How can a small protein grip a surface where greasy side chains and exposed backbone lie among histidines and charged groups? That is the problem posed by this site on dihydroorotate dehydrogenase from Planctomycetota. A binder has to cover the nonpolar parts while offering new partners to the polar groups it takes out of water.

The target sequence, which may be a single domain of the enzyme, is: MSVLIVGGDHLGSIPKELSKLGATRIDHVTGRDNRGIRNGIPEGMDLVILLHDYVNHNITHKVKKEAQARNVPIIFARRSWSSIHEKLSCFRITDGKKRLVE

The starting design, a minibinder of 91 residues, is: MSLEEKIEMVAGTPNNRRILREIFAETEGLSPEVRRMFGNGLDYLVEKARRAGRPLTKEEQRDTTMQVLMNAPGVSDELDKKLFDKIAAIQ

Here is the predicted structure of the unmutated complex.
């Protein structure tokens, strides 16, 4: 599973925890420099995690359009493992299918 | 529960209730799938409010509502901006 994380400066334990869940590739574009997303989302991403510390409409809209064009689900979460894990548990993310579950 | 009852449980202020009503009104013209996604998001917020024993904070309301918008297919650029701005205005 290949994951793109957008935003945040320091990820703490997040990459380690994602690896425990089967992430084999983890790319990170920090919220300070938007250059990493000018050419869009890297190919082969299975999941985008957008951290809301640095969200503005321009970045959010670009990420949304590119993820949707590639049928890649997006998680909108705080920069903490508990927030990301909650979102992963609440959404079934398989082959681009997305839904809210209990 | 009706839409109004759900909104009242989630948003503790008249201003945020108005914003949530406007968001859901804007979704009425969208596909059944997208309307269902927004409805499921609201149900999640209702459950969160029940567990917390209080209306939700602005961060709690924005977090789930933005999550739904980020994954909603078939939303025009203009409507996406409008919904994004309404979600960001939750106080």
């Amino acid at each position: 599973m290949s994951v793109l994380i957008v935003g945040g400066d320091h990820l703490g334990s997040i990459p380690k925890e994602l690896s425990k869940l089967g992430a084999t590739r983890i790319d990170h574009v920090t919220g300070r420099d938007n250059r990493g997303i000018r050419n869009g989302i890297p190919e082969g991403m299975d999941l985008v995690i957008l951290l809301h510390d640095y969200v503005n409409h321009n970045i959010t809209h670009k990420v949304k359009k590119e993820a949707q064009a590639r049928n890649v689900p997006i998680i909108f979460a705080r920069r903490s493992w508990s927030s990301i894990h909650e979102k992963l548990s609440c959404f079934r993310i398989t082959d681009g299918k997305k839904r809210l579950v209990e | 529960m009706s839409l109004e009852e759900k909104i009242e449980m989630v948003a503790g202020t008249p201003n945020n209730r108005r914003i949530l009503r406007e968001i859901f009104a804007e979704t009425e013209g969208l596909s059944p799938e997208v309307r269902r996604m927004f409805g499921n998001g609201l149900d999640y917020l209702v459950e969160k409010a029940r567990r917390a024993g209080r209306p939700l904070t602005k961060e709690e309301q924005r977090d789930t509502t933005m999550q739904v918008l980020m994954n909603a297919p078939g939303v025009s650029d203009e409507l996406d901006k409008k919904l994004f701005d309404k979600i960001a205005a939750i106080q």

Every structure and effect described here comes from computer prediction of the interface, not from measurement.

At the start, binder helix 4 lies against the target strand containing I74, I75 and F76. Binder helix 5 meets the target helix bearing H57, T60, H61 and K64, and binder helix 3 reaches target E86 and C90. Each mutant is compared with the parent sequence, meaning the best design up to that point.

What happens when M66→F and Q67→M are made together in binder helix 4? The mutant is disfavored by the calculation. F66 rests against target F76, as the methionine does. M67 keeps nonpolar contact with target I75, F76 and F91, but the glutamine's hydrogen bonds to target K87 and the backbone of I74 and F76 disappear. Their loss is a plausible cost, although neither change is tested alone.

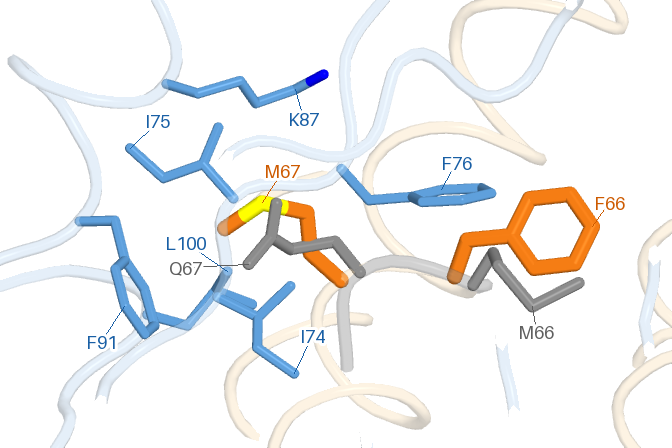
Q67→M and M66→F are shown with old side chains in gray, new ones in orange, and target residues including I74, F76 and K87 in blue. Each close-up shows one of several predicted models, with close polar atoms joined by dashes; a bond that most other predictions lack is treated as absent in the text.

How does helix 4 respond to a pair of charges, M66→R and M70→E? The calculation strongly disfavors them. In the parent sequence, M66 touches target F76 and M70 lies against target T60, K64 and I74. The mutant cannot be placed reliably on the target, so its contacts are unknown. Burying charges where methionines cover largely nonpolar surface is probably expensive.

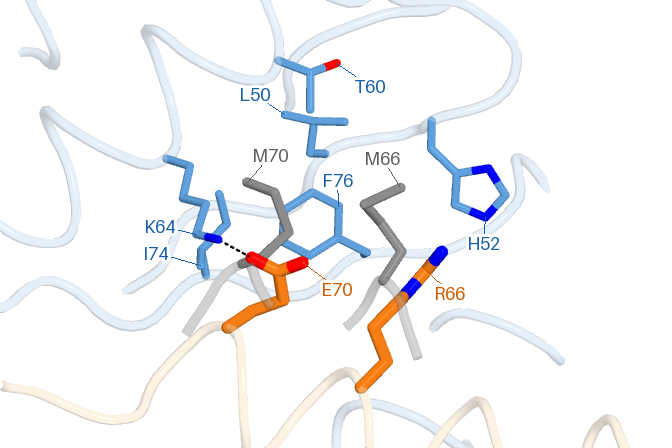
M70→E and M66→R appear with target L50, H52, T60, K64, I74 and F76.

What does K48→L do in binder helix 3? This change is disfavored. The lysine forms a salt bridge with target E86, which leucine only grazes, and the bridge from binder D63 to target K87 also goes. A positive side chain seems a better neighbor for this glutamate than a hydrocarbon.

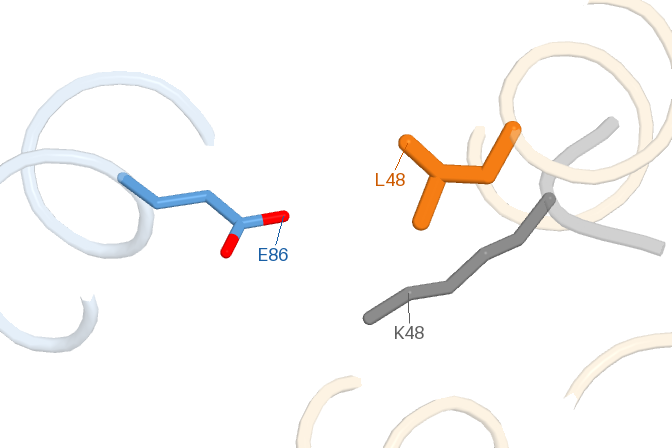
K48→L is drawn beside target E86.

How does an aromatic ring fare in helix 4, through Q67→F? It is heavily disfavored by the calculation. Phenylalanine finds contacts with target I75, K87, C90, F91 and T94, but it cannot reproduce the glutamine's hydrogen bonds to the target strand or to K87. The likely lesson is that nonpolar contact does not make up for leaving backbone groups without a partner.

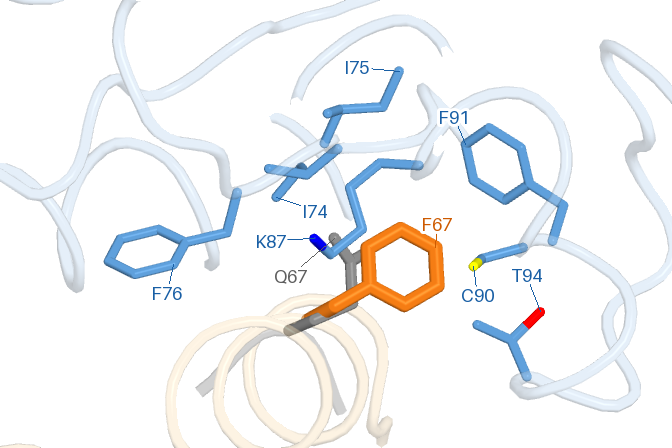
Q67→F is shown among target I74, I75, F76, K87, C90, F91 and T94.

What follows from A72→E, in the binder loop after helix 4? The calculation favors it, and E72 joins the parent sequence. Its backbone keeps a hydrogen bond to target K64 and loses the one to Q68. Elsewhere, binder R62 gains a salt bridge with target D53, and binder D63 meets target H52 and the backbone of R78, while some contacts lapse, including that of binder M66 with target F76. The glutamate forms no salt bridge itself, so the benefit may be indirect, through the seating of helix 4.

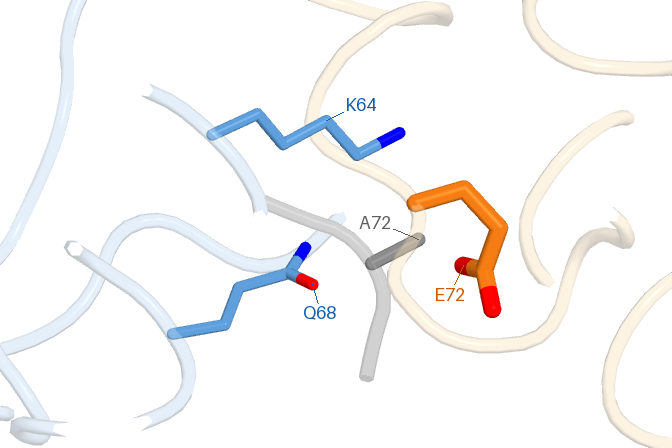
A72→E appears with target K64 and Q68.

What is the effect of combining Q67→M in helix 4 with F84→Y in helix 5? The pair is strongly disfavored, and no dependable arrangement of the complex emerges. In the parent sequence, Q67 bonds to the backbone of target F76, and F84 nestles against target N56, H57 and T60. Methionine removes the amide and tyrosine adds a hydroxyl that needs room, so either could be responsible.

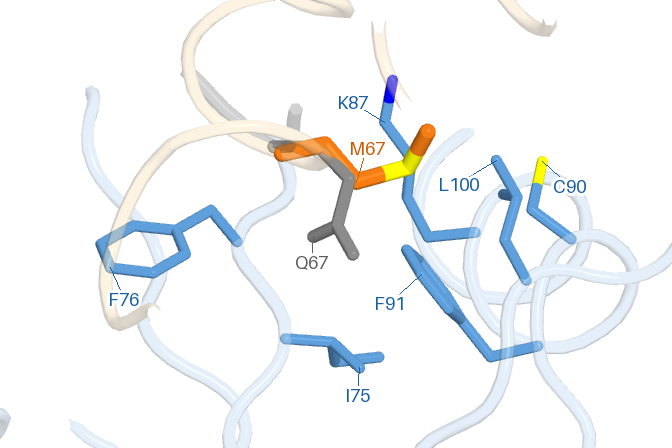
Q67→M is drawn with target I75, F76, K87, C90, F91 and L100.

How does the binder fare with branched side chains in place of rings, Y44→I and F84→V? The calculation disfavors this by a wide margin and leaves the binder's position uncertain. Y44, in helix 3, only brushes target E86 and C90 in the parent sequence, whereas F84 sits firmly against target N56, H57 and T60. Shrinking F84 is thus a reasonable suspect, but the pair does not isolate it.

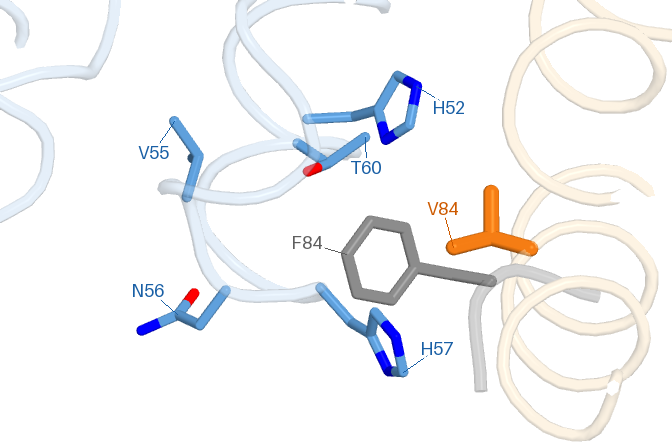
F84→V is shown with target H52, V55, N56, H57 and T60.

What comes of D77→G in binder helix 5? The mutant is sharply disfavored. Aspartate hydrogen-bonds to target H61 and pairs with target K65, while glycine makes no lasting contact. The binder shifts, and helix 4 loses its links to target H52, D53 and R78. D77 probably helps set the binder's orientation, and glycine may also loosen its helix.

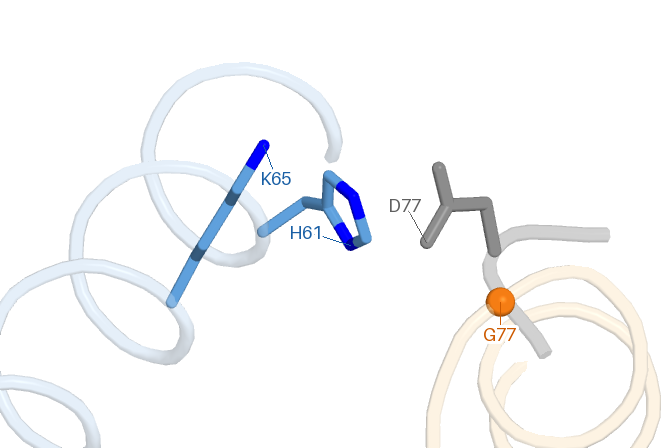
D77→G appears beside target H61 and K65.

What about E59→D in helix 4 together with A88→K in helix 5? This mutant is strongly favored by the calculation, and both changes enter the parent sequence. E59 hardly meets target R78, but the shorter D59 forms a salt bridge with it. Where A88 has no stable contact, K88 lies along target D53 and donates hydrogen bonds to the backbone of target H52 and V55. Binder K81 and F84 gain contacts too. Both new side chains appear to find complementary partners, though this mutant cannot divide the credit.

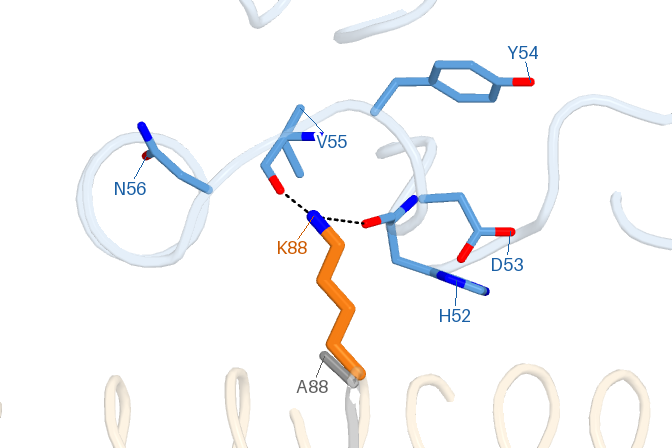
A88→K is drawn with target H52, D53, Y54, V55 and N56.

How is a different ring received in helix 5, with F84→H? It is strongly disfavored. Histidine still touches target H57 and T60 but gives up V55 and N56, and binder K81 loses its contacts with target N58 and H61. The smaller, more polar ring seems to fill this patch less well than phenylalanine.

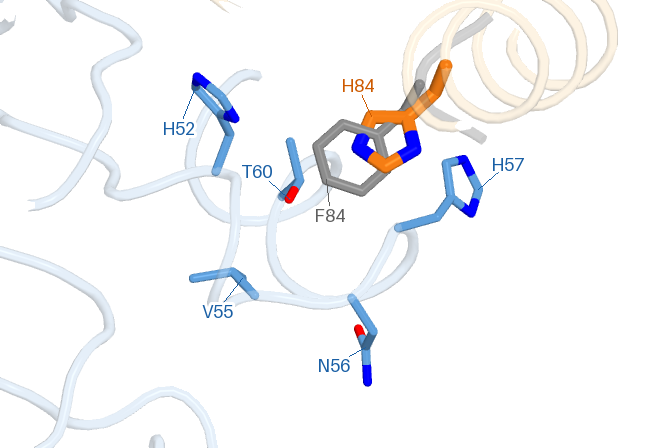
F84→H is shown among target H52, V55, N56, H57 and T60.

What does the calculation make of M70→Q in helix 4? It disfavors the change heavily. Both residues hydrogen-bond to target K64 and touch target F76, so the local contacts explain little. Nearby, binder N71 loses its bond to the backbone of target I74, and binder D80 fits less closely against target H61 and K64. An amide may suit the aromatic neighbor less well than methionine does.

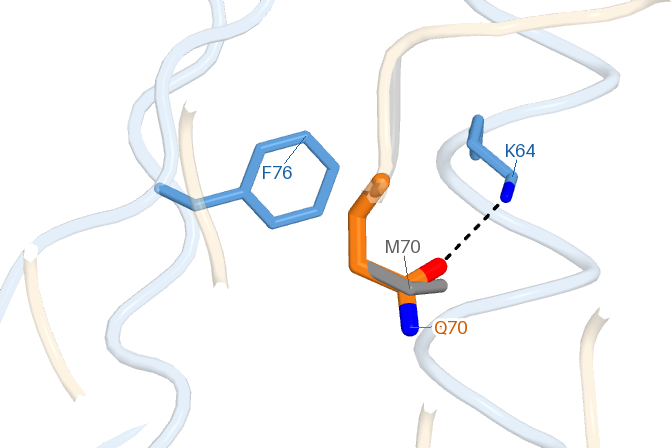
M70→Q appears with target K64 and F76.

What results from Y44→F in helix 3 and Q67→E in helix 4? Together they are greatly disfavored. Position 44 moves from target F91 to L100. E67 gains salt bridges with target K87 and K98 but loses the hydrogen bond to the backbone of target F76, and binder D63 loses its own bridge to K87. Unlike glutamine, a charged glutamate cannot donate a hydrogen bond, which may matter here, although Y44→F could share the blame.

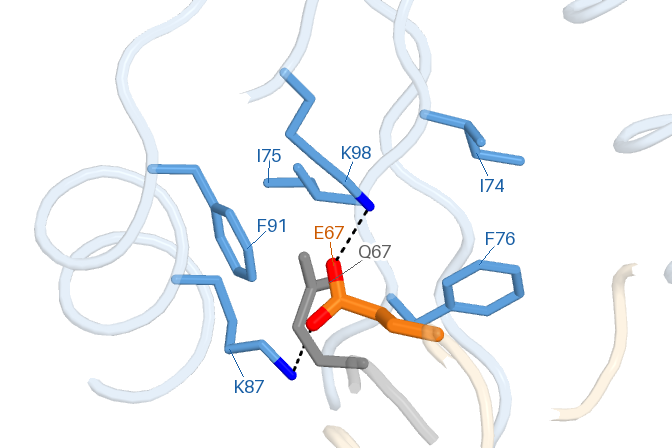
Q67→E is drawn with target I74, I75, F76, K87, F91 and K98.

How does M66→Y in helix 4 work alongside the loop reversion E72→A? The calculation strongly disfavors the combination. Position 66 trades target H52 for F76, and the backbone of A72 bonds to target Q68, whereas E72 only skims target K64. The binder moves, and its R62 no longer pairs with target D53. This fits an indirect role for E72, but the bulky tyrosine may also contribute.

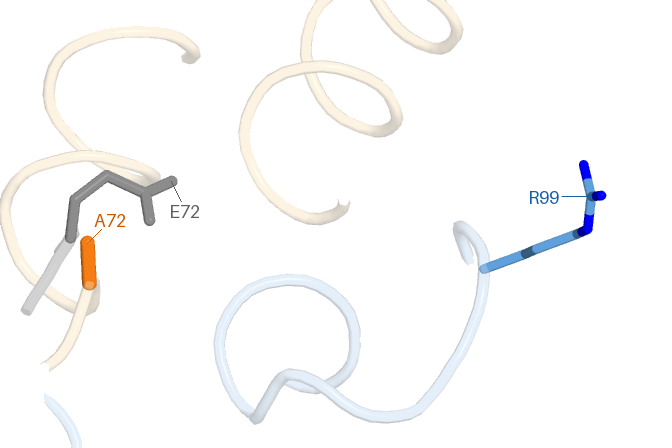
E72→A is shown with target R99.

What happens to helix 4 with R62→E and D63→V? The mutant is disfavored by a large margin. E62 bonds to target H52 in place of the arginine's salt bridge with D53. V63 touches target H52, F76 and K87, but lacks the aspartate's bridge to K87 and its hydrogen bonds to target H52, S83 and the R78 backbone. The binder settles differently, suggesting that this polar network helps position it.

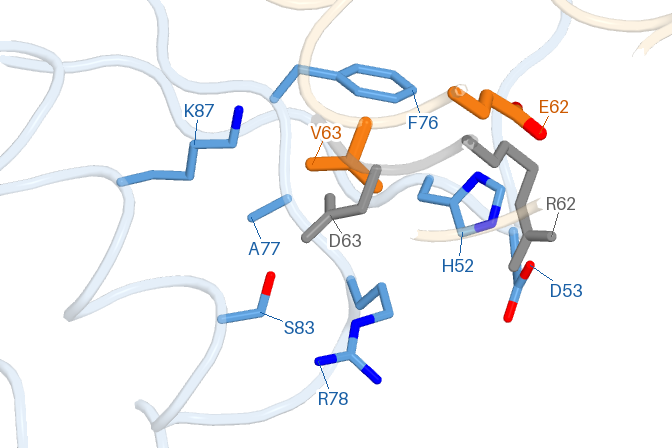
D63→V and R62→E appear with target residues including H52, D53, R78, S83 and K87.

What does K88→A do by itself in helix 5? It is disfavored by the calculation. Alanine cannot reach target D53 or the backbone of H52 and V55, and binder K81 lets go of target N58 and H61. Because binder D59 remains, this mutant shows that the lysine makes its own contribution to the prediction, probably by tying helix 5 to the target loop.

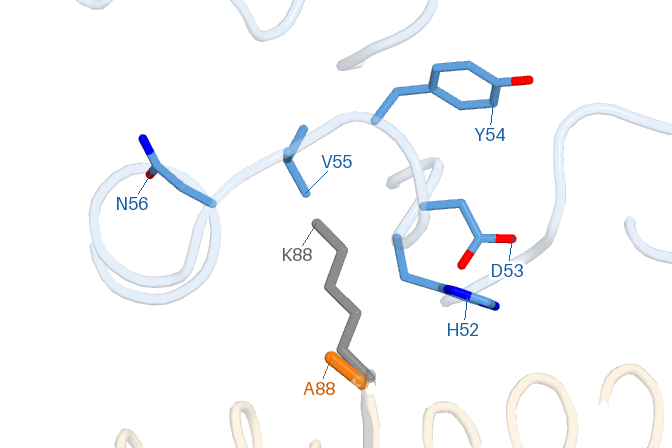
K88→A is drawn beside the target loop from H52 to N56.

How does the interface respond to D80→W in helix 5? The calculation disfavors it sharply. Tryptophan spreads over target H57, T60, H61 and K64, but the aspartate's hydrogen bond to H61 and salt bridge with K64 are gone. A small acid apparently matches this histidine and lysine better than a broad ring does.

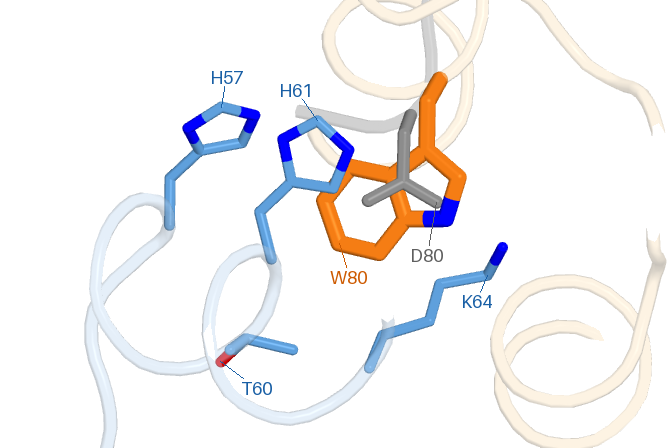
D80→W is shown with target H57, T60, H61 and K64.

What if the binder takes both E72→A and K88→A? The pair is strongly disfavored, more so than K88→A alone. A88 again loses hold of the target loop, while the backbone of A72 bonds to target K64 and Q68. The binder also shifts, breaking the bridge from its R62 to target D53. The comparison suggests that E72 matters despite its slight contact, perhaps by steering the binder away from this other position.

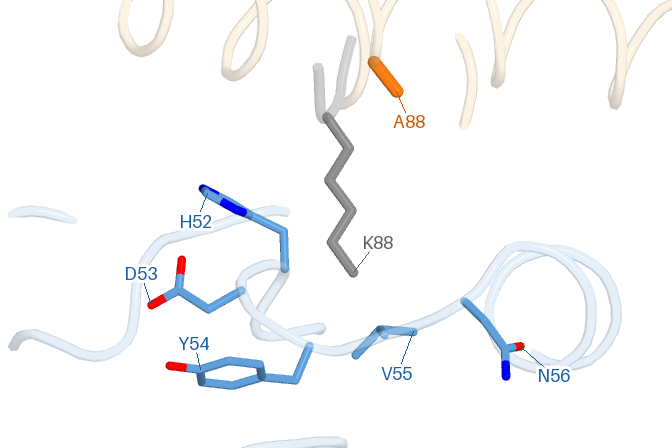
K88→A appears with target H52, D53, Y54, V55 and N56.

How do E72→L in the loop and D85→E in helix 5 fare? They are heavily disfavored by the calculation. Like alanine, L72 bonds through its backbone to target Q68, and the binder is again displaced. D85 hydrogen-bonds to target H57, whereas the longer E85 finds no regular partner. Either the lost loop charge or the altered reach could account for the result.

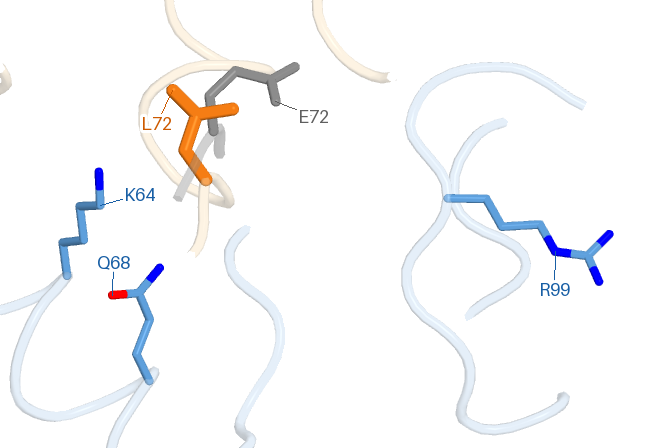
E72→L is drawn with target K64, Q68 and R99.

What is the outcome of M66→K in helix 4 with D77→T in helix 5? The calculation strongly disfavors this mutant and gives it no trustworthy placement. In the parent sequence, M66 leans on target H52 and D77 bonds to target H61. Adding a positive charge and removing a negative one may be costly against a surface rich in basic residues, but there are no reliable new contacts to confirm this.

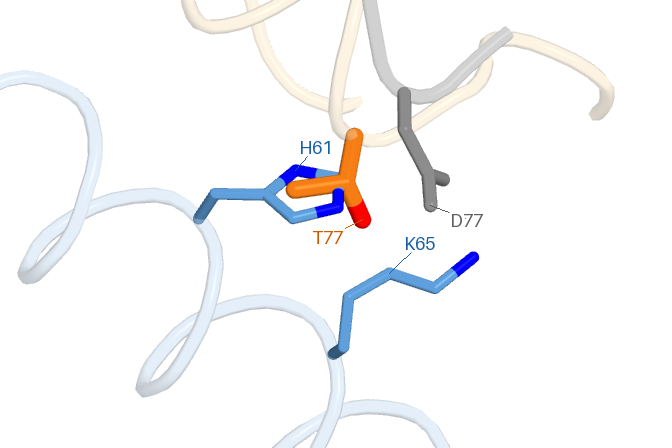
D77→T is shown with target H61 and K65, with the mutant laid onto the pose of the parent sequence.

The best design overall carries E59→D, A72→E and A88→K. It is strongly favored over the starting design, and its interface is predicted with confidence.

Its sequence is: MSLEEKIEMVAGTPNNRRILREIFAETEGLSPEVRRMFGNGLDYLVEKARRAGRPLTKDEQRDTTMQVLMNEPGVSDELDKKLFDKIKAIQ

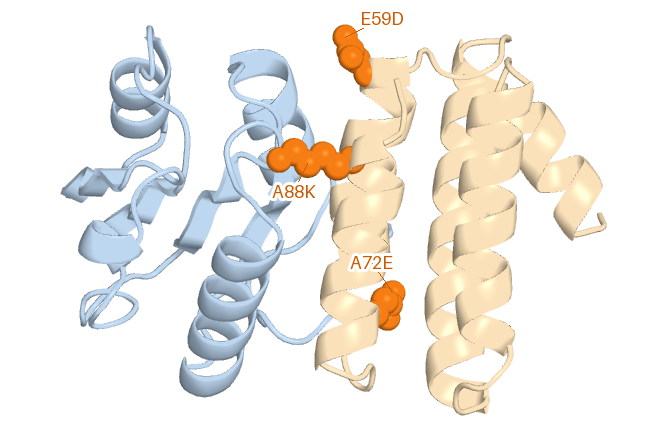
The whole final complex has the target in pale blue and the binder in pale orange, with side chains that differ from the start as orange spheres.

For this target, the predictions favor a few nonpolar contacts set within well-matched polar ones. On binder helix 4, they favor glutamine at 67 to bond with the target strand and methionine at 70 beside target F76. D59, R62 and D63 supply partners for target R78, D53, H52 and K87, though these binder positions are changed only in pairs. On helix 5, the preference is for aspartates at 77 and 80 facing target H61 and K64, phenylalanine at 84 against target V55, N56, H57 and T60, and lysine at 88 reaching the target loop backbone. Lysine at binder position 48 complements target E86, and glutamate at 72 appears to help indirectly.

The changes to avoid, by these predictions, are those that trade hydrogen bonds or salt bridges for hydrophobic bulk, strip away the side chains at binder positions 77 or 88, or make positions 70 and 84 more polar.